Designing an antibody Fv against a virulence factor domain-containing protein

The target is a virulence factor domain-containing protein from Alphaproteobacteria: MSDMTIIYWRDIPAQVRVGRGRRAARAVLPERFEQAIDRVAMRIGATDGDAYMAEWRDETVSCEGAPQQAADEKAAALDAAYDKERLKALIDNDGREPAAKG

The starting Fv, numbered sequentially along each chain: VH: QVQLVQSGAEVKKPGASVKVSCKASGYDFSIAPIHWVRQAPGQGLEWMGWILPGNGDTNYAQKVQGRVTMTADTSTSTAYMDLRSLRSDDTAVYYCARYSITYSRFVWGQGTTVTVSS VL: DIVMTQTPLSLSVTPGQPASISCKSSQSLLHKGKPRFFYWYLQKPGQPPQLLIYEAYLLASGVPDRFSGSGSGTDFTLKISRVEAEDVGIYYCMQILRTPITFGQGTKVEIK

In silico complex, binder last:
Amino acid sequence: MSDMTIIYWRDIPAQVRVGRGRRAARAVLPERFEQAIDRVAMRIGATDGDAYMAEWRDETVSCEGAPQQAADEKAAALDAAYDKERLKALIDNDGREPAAKG
Amino acid sequence: QVQLVQSGAEVKKPGASVKVSCKASGYDFSIAPIHWVRQAPGQGLEWMGWILPGNGDTNYAQKVQGRVTMTADTSTSTAYMDLRSLRSDDTAVYYCARYSITYSRFVWGQGTTVTVSS
Amino acid sequence: DIVMTQTPLSLSVTPGQPASISCKSSQSLLHKGKPRFFYWYLQKPGQPPQLLIYEAYLLASGVPDRFSGSGSGTDFTLKISRVEAEDVGIYYCMQILRTPITFGQGTKVEIK
């Protein structure tokens, strides 16, 4: 059993990690995620160190199975769940999910 | 993937200017800062400043304030660093760099050697 | 400005022996309890700097297991468990938590 960490900037996913230590399994997301984060940061003026750094957050859950496979599968799920339209909505809402949408 | 490709080596005399280019690809050039860092021979790394290409905002290190101008051309995805009134101690390798959120690190250009000598 | 101070500035090491390099920052580099914006680079002779360790602990791709990073807050350490000839060069710490981005002075590692 391992810890899976999903790293977000505000509500935009940036990275998935599984396991602990210096060689934790990692999965990257498609470039549009980074582009979404950068676009919001530029628009809201959070390009300096303090404002930009304040928005990073982690979510940690337990996971089972091979760490790299679990990381890759989660990254693929995030890729599918955060399509271009959802990312655009996040960008238009300053990197935040709209409140309580079903 | 993000790539930064810089212009070739330059040899200049004291008092001249140099303009180093940094062509970016693999991301939306206009929305993320480009940083410039230099390294004199046998010396450590020194941050020179950044430019945000989409609006032209800049932040220059105090040591080069007044002699440096950073610009960007969003139509060609190219950042420029123009250093004026060159002195022999401006001899260095000049790097452009952009922070990659995907990999949690800077992506660096290959470096441009600028030699200032009489 | 955050000042990064490396010690020692120079090491001569017998091949196969360990090496340890310290980097101390003038301000804490923690963000929400994590040193996310602290890095170690190696510059081999005649080459540009290459990333060794990011987020203080994580090995960059292709970096051998003999390298490790540790520390928190203001005190960071890079260790090489067994120095090899290819490890010769200058090691730099770097922080990007605040502008200006700052680097340690470098630690030159040589083989005796």

Every structure and binding outcome described here is a computational prediction, not a measurement.

Q: VH Tyr99, in CDR-H3, only grazes the target's Glu34. What happens when VH p.Tyr99Leu removes its ring?

A: Predicted binding is about the same, and the starting Fv remains the working design. Leucine makes no steady target contact. VH Ile101 and Thr102 lose their backbone hydrogen bonds to target Glu34, which suggests that these bonds are dispensable here.

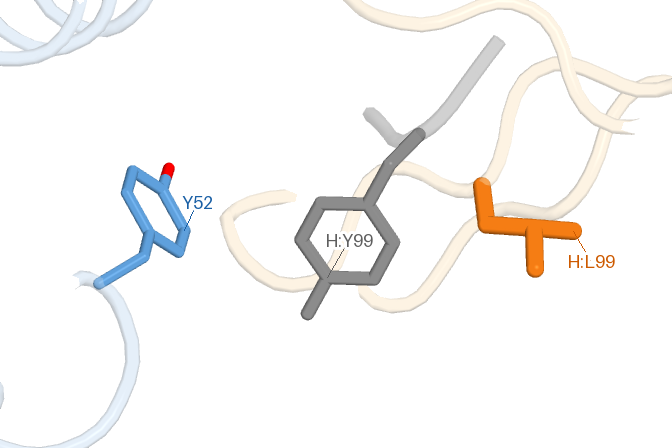
VH p.Tyr99Leu with target Tyr52, showing the old side chain in gray, the new one in orange and the target in blue. The close-ups each come from a single predicted structure, whose polar contacts are dashed; some don't hold up in repeat predictions, and the text doesn't count them.

Q: What if the same tyrosine keeps its ring and gives up only its hydroxyl, as in VH p.Tyr99Phe?

A: Again predicted binding hardly changes, so tyrosine stays. Phenylalanine brushes target Glu34 just as lightly. Neither the hydroxyl nor the ring appears essential in this setting.

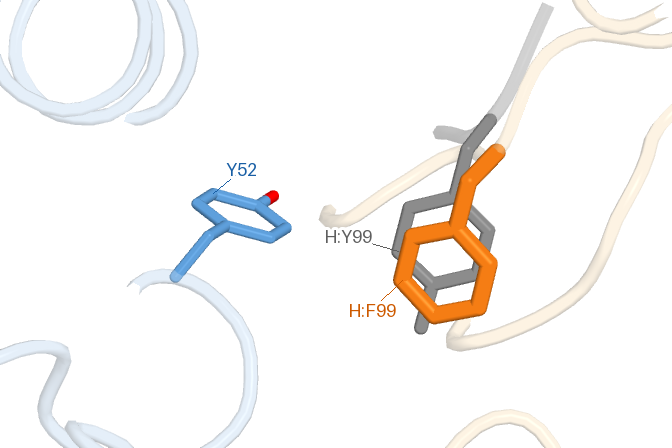
VH p.Tyr99Phe, shown with target Tyr52.

Q: VL Glu55, in CDR-L2, forms a salt bridge with target Arg17. What does reversing its charge with VL p.Glu55Arg do?

A: Predicted binding is far weaker, and glutamate is retained. The complex cannot be modelled with confidence, so no new contacts can be trusted. The likely cause is that an attraction to target Arg17 becomes a repulsion between positive side chains.

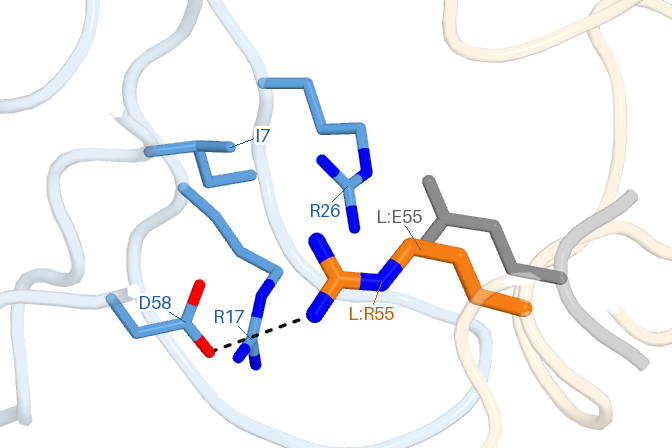
VL p.Glu55Arg, shown with target Ile7, Arg17, Arg26 and Asp58.

Q: VL Ile101, in CDR-L3, has no lasting contact with the target. How does the design fare when VL p.Ile101Leu moves the branch in its side chain?

A: The replacement is predicted to improve binding and enters the working design. Leucine makes no steady contact either, and the only addition is a normally unfavorable approach of VH Arg105 to target Arg26. The contacts do not explain the gain, though altered packing within the Fv is one possibility.

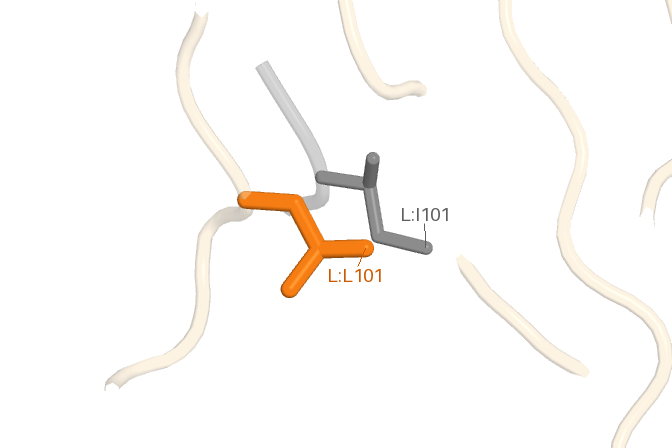
VL p.Ile101Leu, with no target residue near enough to draw.

Q: VH Ser100, in CDR-H3, lightly touches target Glu34. What comes of giving it a larger polar side chain with VH p.Ser100Asn?

A: Predicted binding is weaker, so serine stays. Asparagine engages target Glu34 no more closely. VL Thr99 gains a backbone hydrogen bond to target Asp50, but VH Thr102 loses its backbone bond to target Glu34, and VL Lys32 its bond to target Ala54. The bulkier amide may shift how the loops sit.

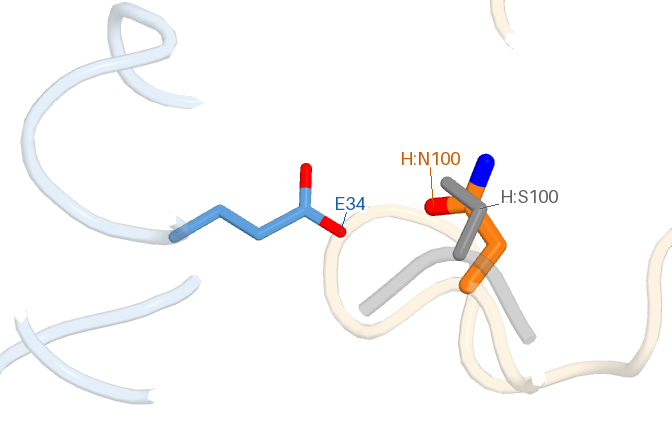
VH p.Ser100Asn beside target Glu34.

Q: VL Leu59, in CDR-L2, rests against target Arg22 and Arg23, and its backbone hydrogen-bonds to that of Arg22. What is the effect of VL p.Leu59Trp?

A: It is predicted to impair binding and is set aside. Tryptophan still lies against these arginines, but the backbone pairing disappears, as do backbone hydrogen bonds from VL Val63, Asp65 and Phe67 to the same target loop. The large indole probably displaces that loop from its place along the VL framework.

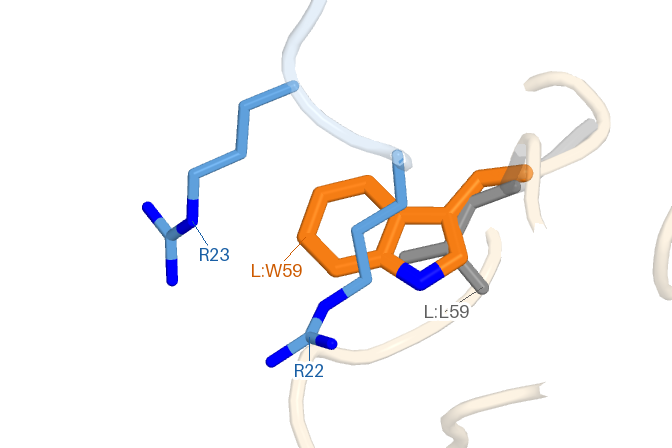
VL p.Leu59Trp beside target Arg22 and Arg23.

Q: VH Ile101, in CDR-H3, nestles against target Glu34, Ile37 and Trp56, with backbone hydrogen bonds to target Gln15 and Glu34. What follows from VH p.Ile101Arg?

A: Binding is predicted to be weaker, and isoleucine stays. Arginine keeps those packing partners and adds a salt bridge to target Asp38 and a hydrogen bond to target Tyr52. However, the backbone bond to target Gln15 goes, along with a hydrogen bond from VH Thr102 to target Glu34. Burying a charge among hydrophobic residues may cost more than the new contacts repay.

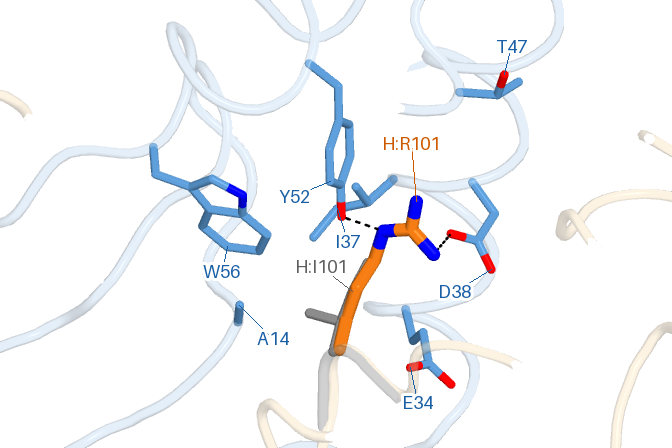
VH p.Ile101Arg among target residues including Glu34, Ile37, Asp38, Tyr52 and Trp56.

Q: VL Ile96, in CDR-L3, just reaches target Met53. How does its isomer do, in VL p.Ile96Leu?

A: This design has weaker predicted binding and is dropped. Leucine sits more fully against target Met53, but VH Ile31 loses its packing with target Arg39, and VL Ser68 with target Arg22. A closer local fit may come at the expense of distant parts of the interface.

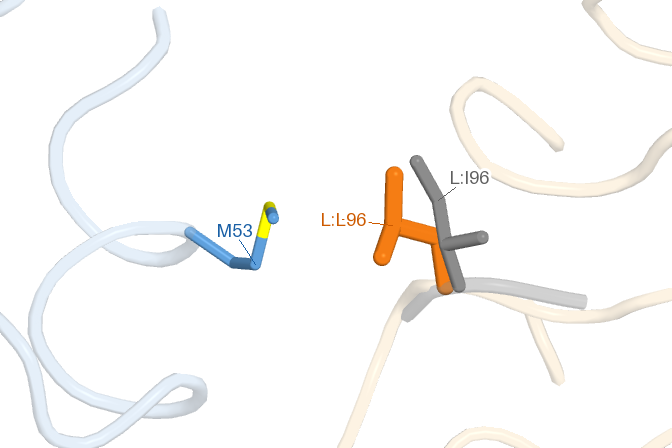
VL p.Ile96Leu beside target Met53.

Q: VL Arg36, in CDR-L1, forms a salt bridge with target Asp58 while lying near the like charge of target Arg17. What does VL p.Arg36Lys change?

A: Predicted binding is essentially unchanged, and the working design keeps arginine. Lysine has the same charged neighbors and also leans on target Trp56. The balance of attraction and repulsion is probably much as before.

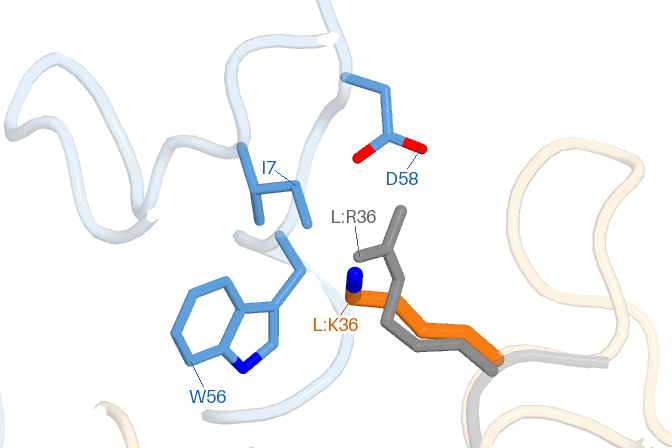
VL p.Arg36Lys, shown with target Ile7, Trp56 and Asp58.

Q: VL Leu97, in CDR-L3, makes glancing contact with target Met53. What happens with the longer, more flexible side chain of VL p.Leu97Met?

A: The design is about level in predicted binding, so leucine remains. Methionine only skims target Gly49, Asp50 and Met53. Elsewhere, VL Arg36 and Arg98 gain some packing, while VH Asp28 loses its salt bridge to target Arg39. The position seems too peripheral for this exchange to matter.

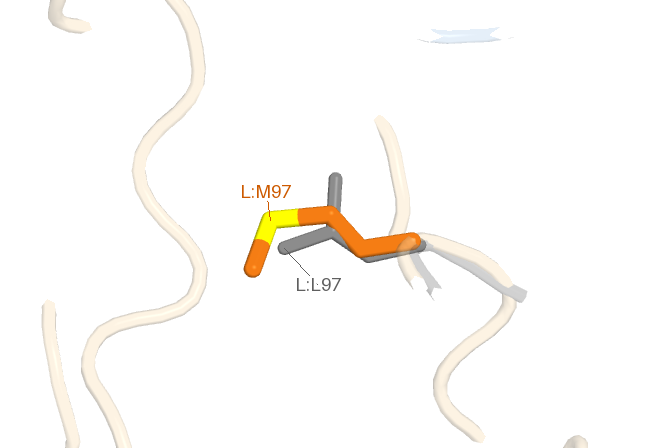
VL p.Leu97Met, with no target residue close enough to be shown.

Q: VH Ser104, in CDR-H3, hydrogen-bonds to target Gln15. How does the loop respond to VH p.Ser104Pro?

A: Proline is predicted to impair binding and is not carried forward. It merely brushes target Gln15 and Arg26, the hydrogen bond is gone, and neighboring VH Tyr103 no longer rests on target Val28. Proline lacks both a hydroxyl and a backbone NH, and it restricts the backbone, so lost bonding and altered loop shape could each contribute.

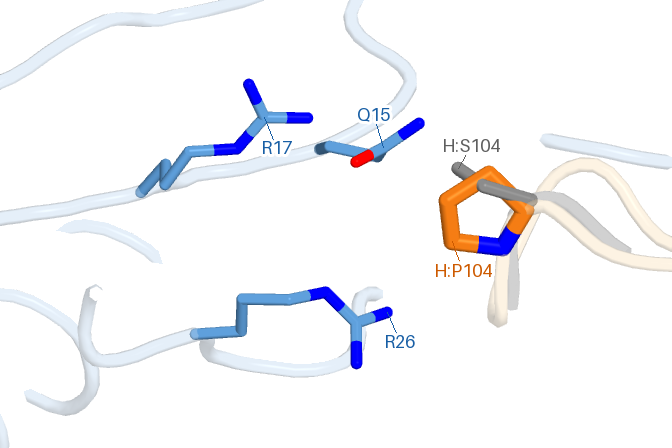
VH p.Ser104Pro, shown with target Gln15, Arg17 and Arg26.

Q: VH Tyr103 lies against target Val28 and makes a backbone hydrogen bond to target Arg26. What is the result of VH p.Tyr103Gln?

A: Predicted binding is weaker, so tyrosine is kept. Glutamine retains only a faint contact with target Arg26, and VH Thr102 loses its hydrogen bonding to target Glu34. The ring probably covers the valine and steadies CDR-H3 in a way that a flexible amide cannot.

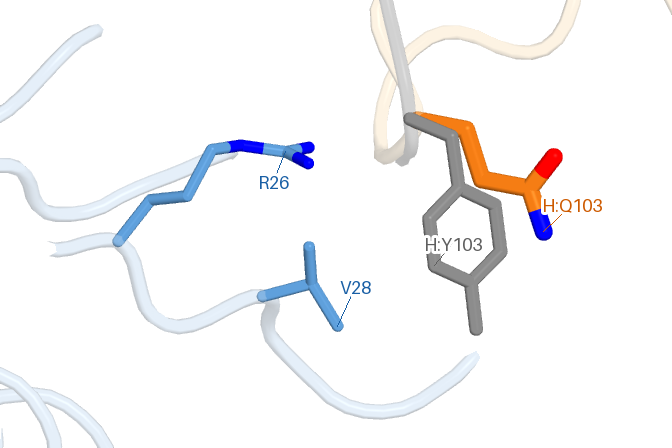
VH p.Tyr103Gln beside target Arg26 and Val28.

Q: Return to VL Arg36, paired with target Asp58 and close to target Arg17. What if VL p.Arg36Gln removes its charge?

A: There is little change in predicted binding, and arginine again stays. Glutamine only grazes target Trp56, giving up the salt bridge and the repulsion together. These may roughly cancel, which would explain why arginine, lysine and glutamine fare alike.

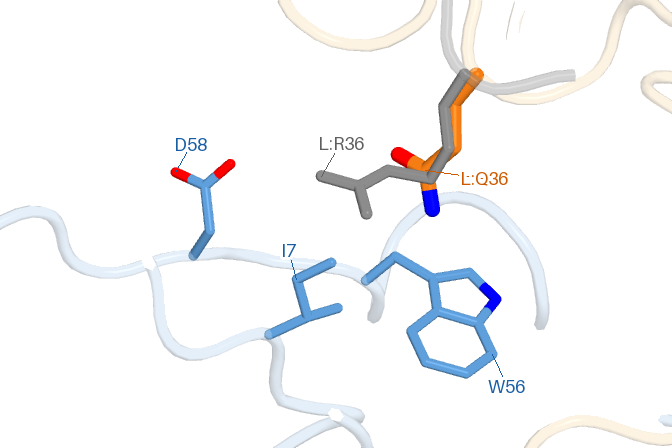
VL p.Arg36Gln, shown with target Ile7, Trp56 and Asp58.

Q: VH Ala32, in CDR-H1, is in marginal contact with target Asp38. What does adding a hydroxyl through VH p.Ala32Ser do?

A: Predicted binding is stronger, and serine joins VL Leu101 in the working design. Its contact with target Asp38 remains marginal. VH Arg105 no longer sits near target Arg26, but that also happens in designs that do not improve. A small polar group may suit the acidic neighbor, although the contacts leave the gain unexplained.

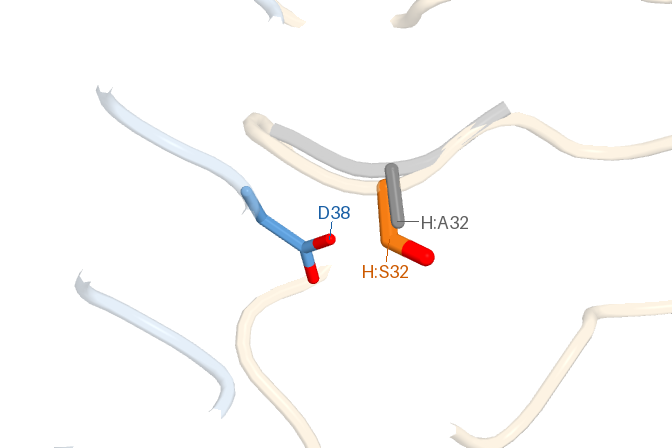
VH p.Ala32Ser beside target Asp38.

Q: VH Thr102, in CDR-H3, touches target Val28 and hydrogen-bonds to target Glu34 through its backbone and side chain. What happens when VH p.Thr102Leu makes it larger and nonpolar?

A: The replacement is predicted to improve binding and is carried forward. Leucine gives up those contacts, fits against target Ala14 and Glu34, and forms a backbone hydrogen bond to target Gln15. In CDR-H2, VH Trp50 gains a hydrogen bond to target Asp48, and VH Leu52 meets target Thr47. Nonpolar packing and a small resettling of VH probably outweigh the lost bonds.

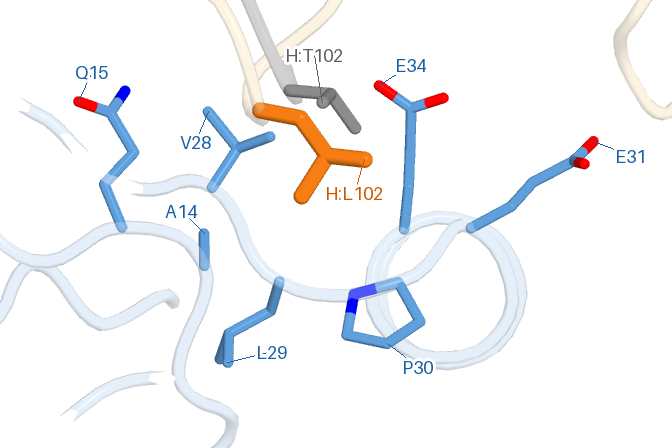
VH p.Thr102Leu among target residues including Ala14, Gln15, Val28 and Glu34.

The best design overall combines VL p.Ile101Leu, VH p.Ala32Ser and VH p.Thr102Leu. Its predicted binding is far stronger than that of the starting Fv, and its interface is modelled with confidence.

Its sequence is: VH: QVQLVQSGAEVKKPGASVKVSCKASGYDFSISPIHWVRQAPGQGLEWMGWILPGNGDTNYAQKVQGRVTMTADTSTSTAYMDLRSLRSDDTAVYYCARYSILYSRFVWGQGTTVTVSS VL: DIVMTQTPLSLSVTPGQPASISCKSSQSLLHKGKPRFFYWYLQKPGQPPQLLIYEAYLLASGVPDRFSGSGSGTDFTLKISRVEAEDVGIYYCMQILRTPLTFGQGTKVEIK

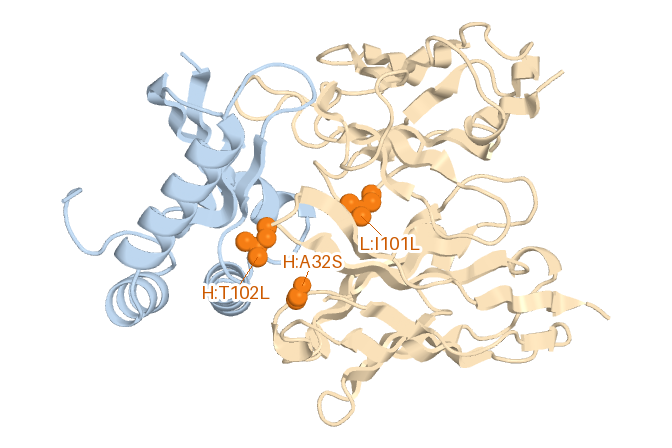
The whole final complex, with the target in pale blue, the binder in pale orange and the side chains that differ from the start as orange spheres.

For this target, the predictions favor a CDR-H3 with a hydrophobic center and small polar flanks. VH Ile101 fits against target Trp9, Ile37, Tyr52 and Trp56, VH Leu102 against target Ala14, and aromatic VH Tyr103 against target Val28. On either side, VH Ser100 bonds to target Glu34 and VH Ser104 to target Gln15 and Arg17.

In VL, they favor an acidic residue at position 55, facing target Arg17, and a leucine-sized one at 59 that preserves backbone bonding to target Arg22 and Arg23. VH Ser32 and VL Leu101 are preferred for less clear reasons, while VH 99, VL 36 and VL 97 tolerate the replacements tried. Salt bridges from VH Arg98 to target Glu34 and Asp38, VL Lys34 to target Asp58, and VL Arg98 to target Asp50 also appear in the final model, though their worth is untested.

The predictions argue most strongly against a positive charge at VL 55. They also disfavor arginine at VH 101, asparagine at VH 100, glutamine at VH 103, proline at VH 104, tryptophan at VL 59 and leucine at VL 96. Extra contacts at one residue do not ensure stronger predicted binding, so each replacement is best judged across the whole interface.